Biochemist: The target is the SLH domain-containing protein from Peptoniphilus harei: MTQEEANKIFLSSKNFGLKYVITDKGPKLFYGNIKDFDPVIGQDEILRDYNGEIINFKEQISYPDLDKARNKDAILFLKDMEIGLIGRNLSDKITYQDFVKLLNGSSGMNSSYMDSFGLDLEKLKDKNILEKDVVKTLVTKNNLERFTKAKGIFKEDLYKNQKSLGDYESYYIIAKGFGYIDGDIDPDKEMTLEEILYLIYNSIK

The starting minibinder is: DIKIRIIFLIKKLKGKDSFPKLNEFIDVEKAIELMDKILERIDNNDSYSIDDLTDEELFVFFLLEFLFDE

Computed backbone of the complex, before any changes:
């Protein structure tokens, strides 16, 4: 991201005071001189204010490979809901740490702390996240984990080798029943951003 | 009262044609069997309450009510 692009995003921000400025998205209100509000591009290439807070998070979600995506409409829906990652390709494999960032959204939504969603980030943060942990986390985040305890009434033949899922079996059953999963599973698959976003989309649509 | 709610769940489960998506992941026969066992215990104990359910029974009950409230 160039400084000029950062300045355009910054000028479109609703987080500034009452100065009327014409932007590429129309007129916006800002405090004081425009140079007093110049954003800082961090080492992570994320646009921030001088306090380190992420600004215009939705506008910063941009994927260079979006035109080639199979689930483009789902990805754009999620971007509009402020769900996405900054500076990534949809084809990138996602670490556990990046997945937790994705679920926490903008820093404003998580003001003081980042919720790990029960993932052991001390051990796993730099590893590529596996499908089974994405599924388990989405079921838990959406308050469906309580239903995994209803094991005695679940069908036993929903998936090939269902018993091999072990402790993940009930999570996959709930995910199927609530429409998160609409195809085959691969519990130990390292997930791409696009694949994760599709699961997130199915969990909230 | 819990007895009435369980009788209602059993009725809904037996009329499963109106909820085809429930059959995608629920073994309806096992669900009915479990609810019938709870009813039998309630009939044998006038002071039976929701606090007397096991954890599994409680979560089965909540899942079924959630699915039928849709």
């Amino acid at each position: 991201m160039t400084q000029e692009e950062a300045n355009k995003i910054f000028l479109s921000s609703k987080n500034f005071g009452l100065k009327y400025v014409i932007t590429d998205k129309g007129p916006k209100l800002f405090y004081g001189n425009i140079k007093d509000f110049d954003p800082v591009i961090g080492q992570d290439e994320i646009l921030r204010d001088y306090n380190g807070e992420i600004i215009n998070f939705k506008e910063q979600i941009s994927y260079p490979d979006l035109d080639k995506a199979r689930n483009k409409d789902a990805i754009l829906f999620l971007k509009d809901m402020e769900i996405g990652l900054i500076g990534r390709n949809l084809s990138d494999k996602i670490t556990y740490q990046d997945f937790v960032k994705l679920l926490n959204g903008s820093s404003g939504m998580n003001s003081s702390y980042m919720d790990s969603f029960g993932l052991d980030l001390e051990k796993l943060k730099d590893k590529n996240i596996l499908e089974k942990d994405v599924v388990k986390t989405l079921v838990t985040k959406n308050n469906l984990e309580r239903f995994t305890k209803a094991k005695g009434i679940f069908k036993e033949d929903l998936y090939k080798n269902q018993k091999s899922l072990g402790d993940y079996e009930s999570y996959y059953i709930i995910a199927k029943g609530f429409g998160y999963i609409d195809g085959d599973i691969d519990p130990d698959k390292e997930m791409t951003l696009e694949e994760i976003l599709y699961l997130i989309y199915n969990s909230i649509k | 009262d819990i007895k009435i709610r369980i009788i209602f769940l059993i009725k809904k489960l037996k009329g499963k044609d109106s909820f085809p998506k429930l059959n995608e992941f629920i073994d309806v026969e096992k669900a009915i069997e479990l609810m019938d066992k709870i009813l039998e215990r309630i009939d044998n104990n006038d002071s039976y309450s929701i606090d007397d359910l096991t954890d599994e029974e409680l979560f089965v009950f909540f899942l079924l009510e959630f699915l039928f409230d849709e």

Structural biologist: Every structure and binding outcome here is predicted rather than measured.

Biochemist: What does F25Y/K30Y/L67F do to the binder?

Structural biologist: It is predicted to be severely damaging, leaving no reliable pose. Originally, binder Phe25 rests against target Phe154, Ile173 and Gly177, binder Lys30 forms a salt bridge with target Glu156, and binder Leu67 touches target Phe178. Any of the three mutations could be responsible.

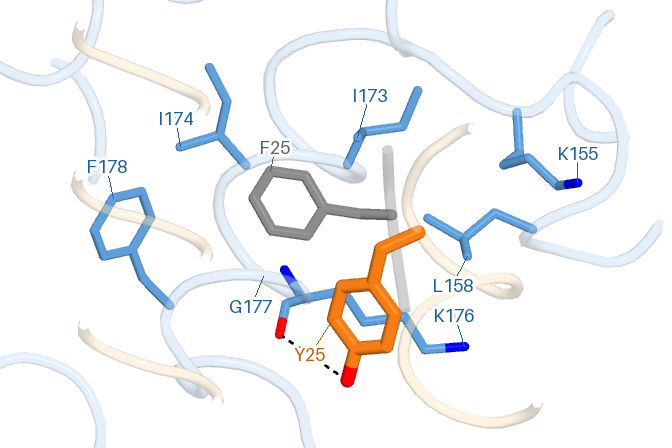
F25Y near target Ile173, Gly177 and Phe178, with the old side chain gray, the new orange and target residues blue. Only one of the repeated predictions is pictured each time, with dashes for its possible hydrogen bonds; the description keeps to bonds found in a majority of the models.

Biochemist: What about E56D, in the binder's fourth helix?

Structural biologist: That is predicted to bind more tightly and becomes the baseline. The shorter acid gives up a hydrogen bond to the target's Gly152 backbone and finds no steady partner, so the contacts don't explain the gain.

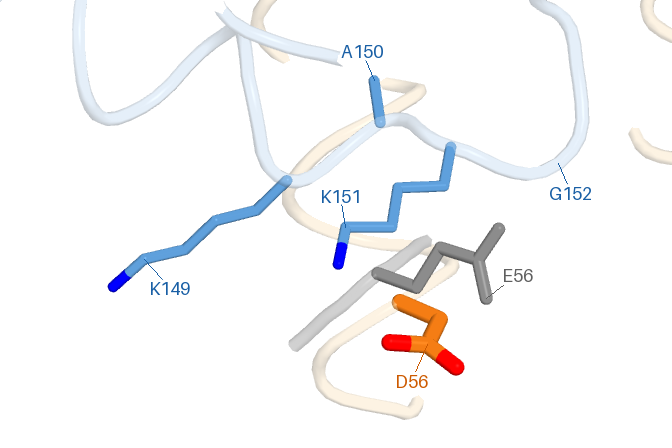
E56D beside target Lys149 and Gly152.

Biochemist: And F25A/L63M/F66Y?

Structural biologist: Weaker binding is predicted, so the baseline stands. Ala25 keeps the backbone hydrogen bond to target Lys155 but loses the ring's packing, while Met63 and Tyr66 both lose target Phe178. Reduced hydrophobic contact is a plausible cause, though I can't apportion it.

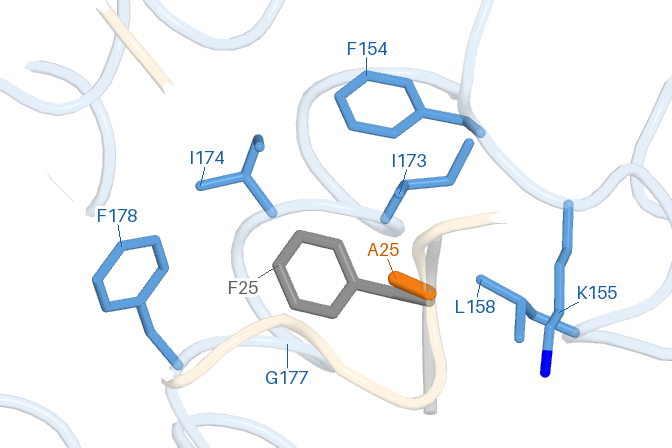
F25A with target Phe154, Ile173 and Gly177.

Biochemist: How does F66I fare?

Structural biologist: It is predicted to bind far more weakly. Binder Phe66 touches target Phe147 and Phe178, whereas isoleucine holds only Phe178. The pose shifts, and binder Phe25 and Ile26 lose target Phe154. The ring's reach probably helps seat the binder.

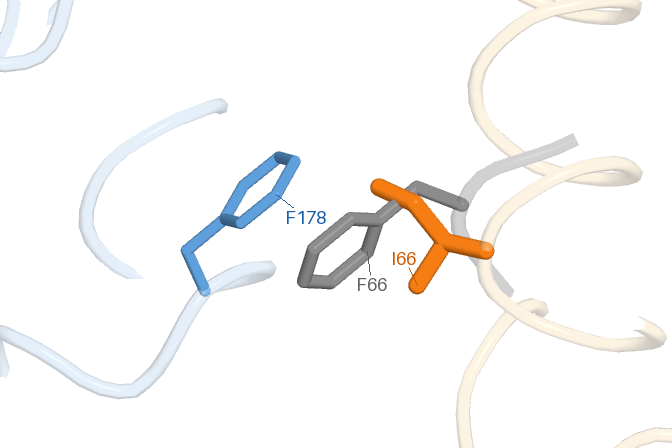
F66I near target Phe178, with the old binder overlaid on the new pose.

Biochemist: What happens with D27I, in the binder's loop?

Structural biologist: It is predicted to be tolerated, with no real change, and isn't kept. The backbone hydrogen bond to target Ile153 survives, as it needs no particular side chain. New contact with target Phe154 may be offset by losses elsewhere, including binder Lys30's salt bridge.

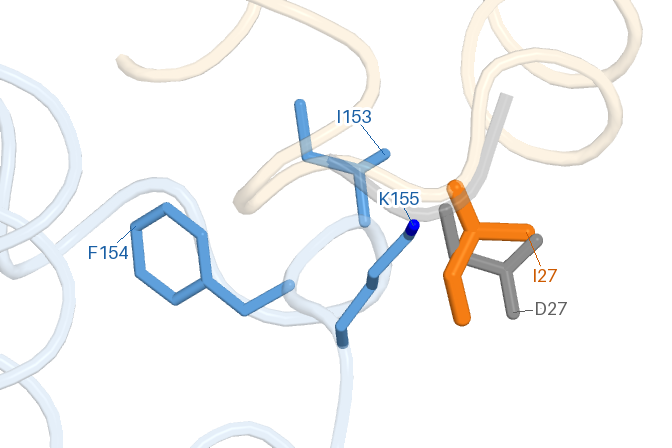
D27I alongside target Ile153, Phe154 and Lys155.

Biochemist: Take E24I/F25L/F62L.

Structural biologist: This mutant is predicted to be damaging. Ile24 gains packing against target Lys176, and position 62 still only grazes target Phe147. Leu25 retains target Ile173 and Gly177 but loses Phe154, which makes it my suspect, though it isn't isolated.

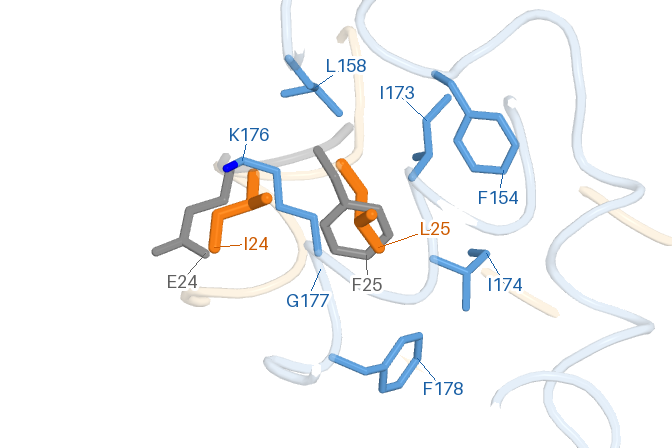
F25L and E24I near target Phe154, Ile173 and Lys176.

Biochemist: And F66V?

Structural biologist: Much weaker binding is predicted. Valine makes no steady target contact, and binder Leu63 loses target Ala150. As with isoleucine, a short, branched side chain seems unable to replace the ring.

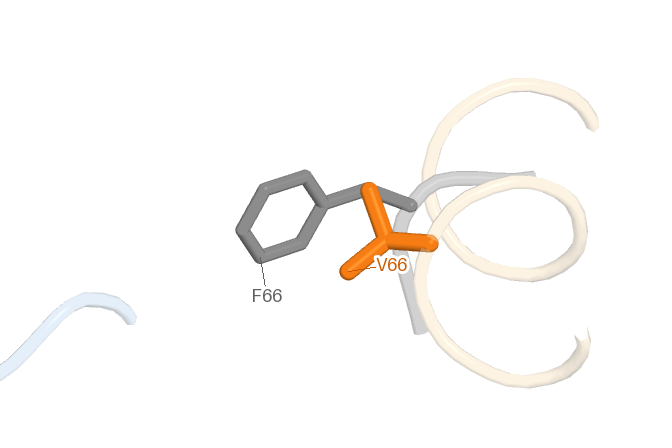
F66V, with the old binder overlaid on the new pose and no target residue close enough to draw.

Biochemist: What does K21I/N23D/F62L give?

Structural biologist: It is predicted to bind more weakly. Ile21 keeps target Phe178 but loses Gly177, Asp23 still bonds to the target's Lys155 backbone, and Leu62 now packs against target Phe147. The pose moves, breaking the backbone bonds from binder Phe25 to target Lys155 and binder Asp27 to target Ile153. That may outweigh the added packing.

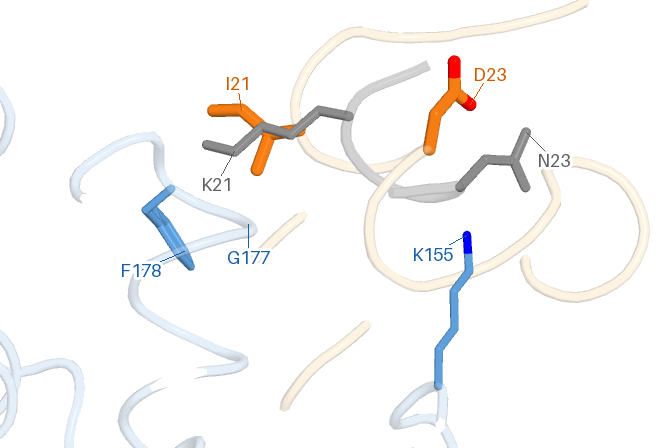
K21I and N23D beside target Lys155, Gly177 and Phe178.

Biochemist: How about E24V/F62Q?

Structural biologist: The pair is predicted to be advantageous and joins Asp56 in the baseline. Where Glu24 only brushes the target, Val24 packs against its Lys176, perhaps using lysine's hydrocarbon stem. Gln62, like the phenylalanine before it, hardly meets target Phe147. Either mutation could supply the gain.

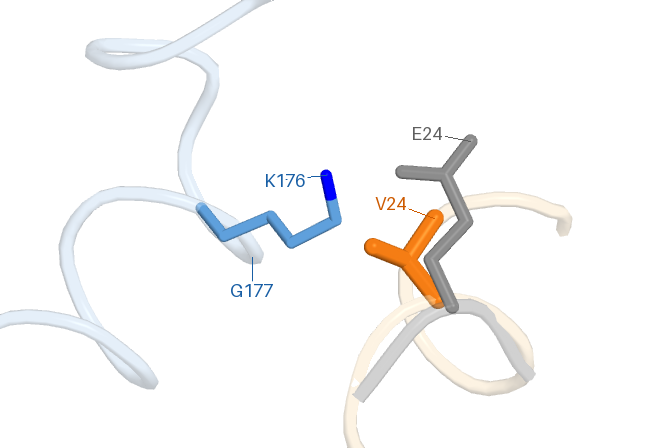
E24V next to target Lys176 and Gly177.

Biochemist: And K21R?

Structural biologist: Tighter binding is predicted, and it is carried forward. In this baseline, binder Lys21 only skims target Gly177, while arginine lies against both Gly177 and Phe178. Its broad, flat guanidinium group probably covers that helix end better.

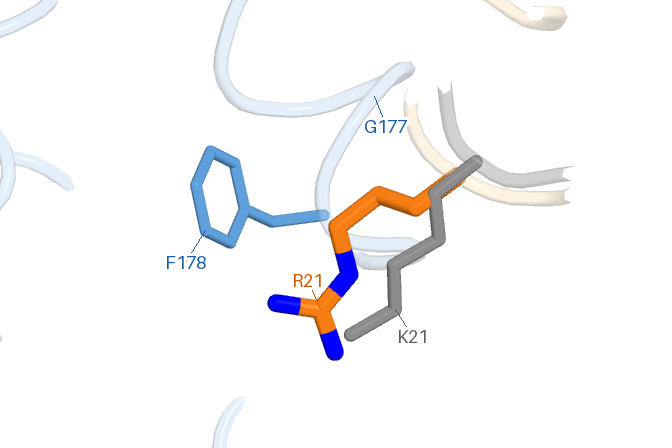
K21R with target Gly177 and Phe178.

Biochemist: What comes of F59L?

Structural biologist: It is predicted to be damaging. Leucine keeps target Lys149 but trades Ala150 for Arg146, and binder Leu63 also loses Ala150. The larger ring may cover this stretch of target helix more fully.

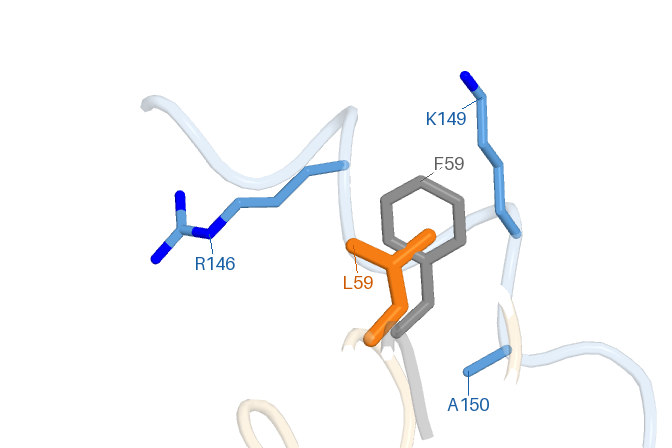
F59L facing target Arg146, Lys149 and Ala150.

Biochemist: And V24A/L64E?

Structural biologist: That mutant is predicted to bind far more weakly. Ala24 gives up packing against target Lys176, and Glu64 loses leucine's contact with target Ile153. Putting a charge beside that hydrophobic residue is probably costly, but the two effects aren't separated.

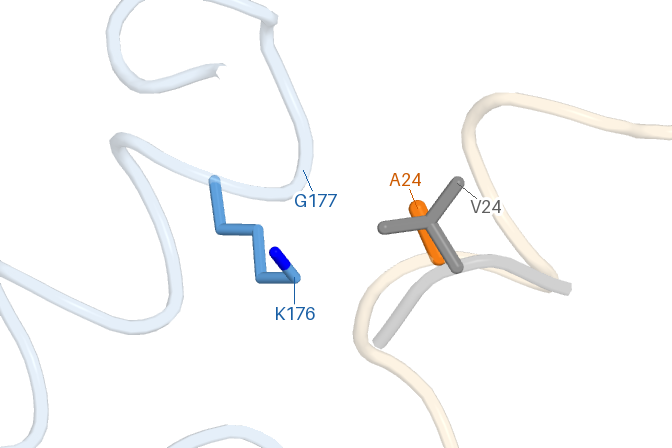
V24A near target Lys176 and Gly177.

Biochemist: What about K30Q/F66R?

Structural biologist: The prediction is weaker binding. Neutral Gln30 loses the salt bridge to target Glu156, and Arg66 touches target Phe147 but not Phe178. Both losses could contribute.

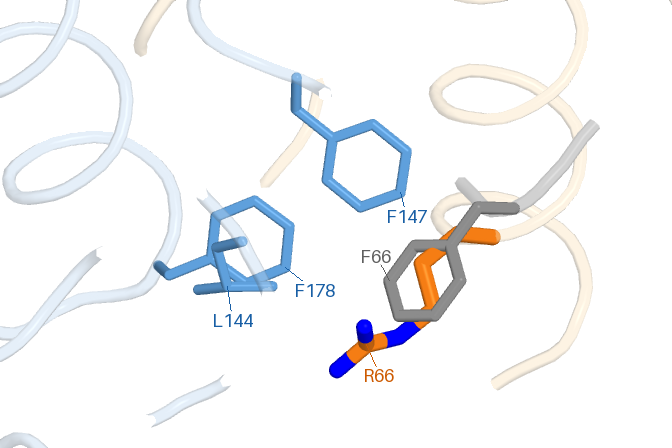
F66R with target Leu144, Phe147 and Phe178.

Biochemist: How does F25M do?

Structural biologist: It is predicted to be damaging. Methionine preserves the backbone bond and packing against target Ile173, Ile174, Gly177 and Phe178, but misses Phe154, as alanine and leucine do. With only one mutation here, the case for phenylalanine's ring reaching Phe154 is stronger.

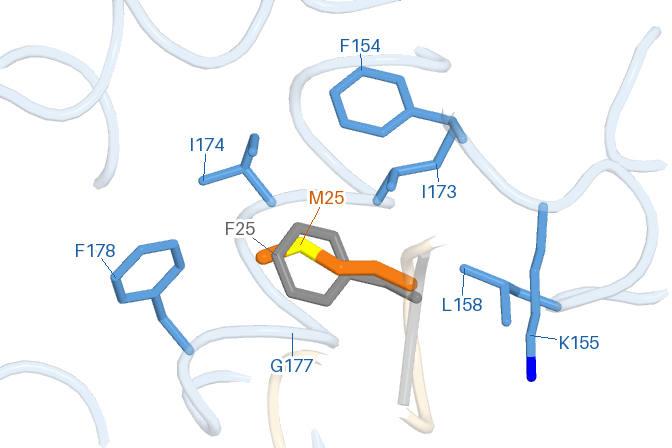
F25M among target Phe154, Ile173, Ile174 and Phe178.

Biochemist: And N23A/D56E/V60T?

Structural biologist: This one is predicted to bind more tightly and becomes the baseline. Ala23 keeps the backbone bond to target Lys155, and Thr60, shaped like valine, still contacts target Ala150 and Ile153. The restored Glu56 only grazes the target. Elsewhere, binder Asp55 gains a salt bridge to target Lys149, and binder Lys30 and Leu34 meet target Ile153, although binder Phe59 and Leu63 lose some packing. The new contacts may explain the gain, but no single mutation can be credited.

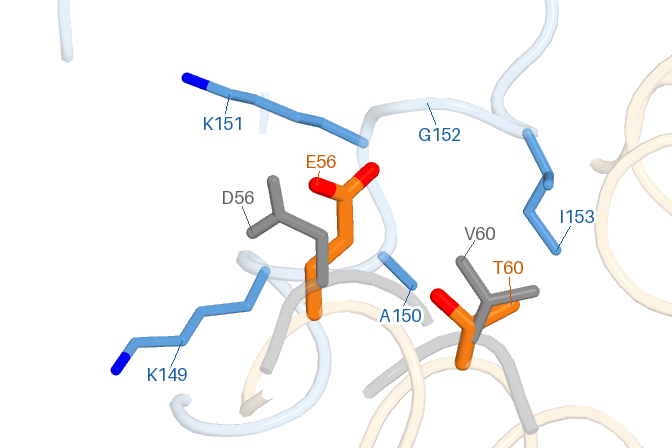
V60T and D56E near target Lys149, Ala150 and Ile153.

Biochemist: What does E56R/F59N do?

Structural biologist: It is predicted to be strongly damaging. Position 56 remains marginal, and Asn59 still touches target Arg146 and Lys149, but binder Arg21 and Val24 lose target Gly177, and binder Leu34 loses target Ile153. A positive charge near those basic target residues, or the missing ring, could be responsible.

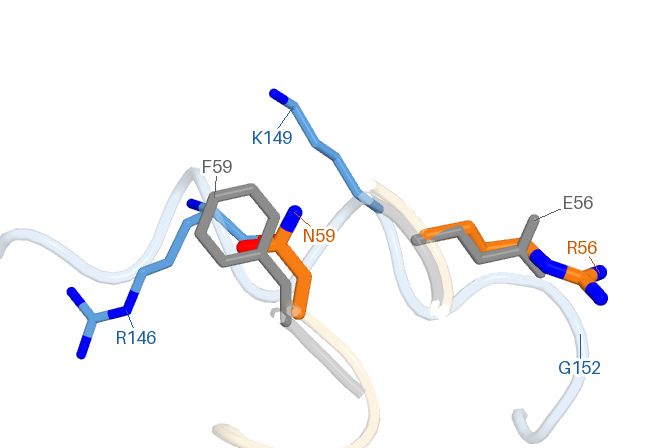
F59N and E56R beside target Arg146, Lys149 and Gly152.

Biochemist: Which design is best overall?

Structural biologist: The baseline carrying K21R/N23A/E24V/V60T/F62Q, with position 56 back at glutamate. It has a confidently modelled interface and is predicted to bind far more tightly than the start: DIKIRIIFLIKKLKGKDSFPRLAVFIDVEKAIELMDKILERIDNNDSYSIDDLTDEELFTFQLLEFLFDE

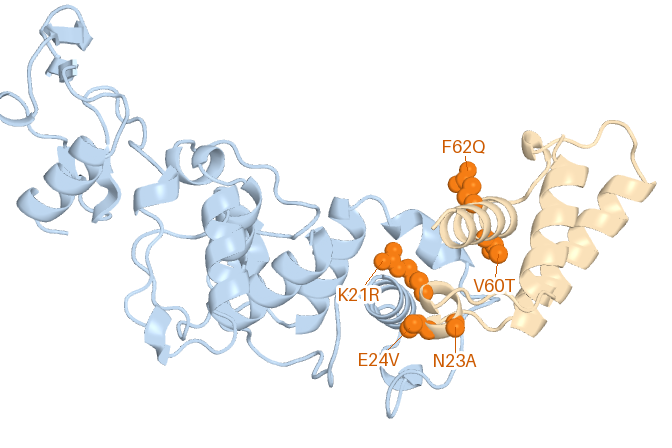
The final complex, with the target pale blue, the binder pale orange and side chains differing from the start as orange spheres.

Biochemist: So what does this target want from a binder?

Structural biologist: The predictions favor hydrophobic packing around the target's Phe147, Ile153, Phe154 and Phe178, along with backbone hydrogen bonds from binder positions 23, 25 and 27 to its Ile153 and Lys155.

On the binder, they favor phenylalanine at 25, 59 and 66, each supported by single mutations. Arginine suits 21, and, less certainly, valine suits 24 and leucine 63 and 64. Ile26, Ala31, Leu34 and Thr60 help enclose target Ile153, while Lys30 and Asp55 pair with target Glu156 and Lys149. Positions 23, 27 and 62 appear more permissive, and either acid can serve at 56.

The clearest things to avoid are replacing those three rings with smaller or non-aromatic side chains and disturbing the backbone pairing. On evidence from combined mutations only, the predictions also disfavor an acid at 64 and a positive charge at 56.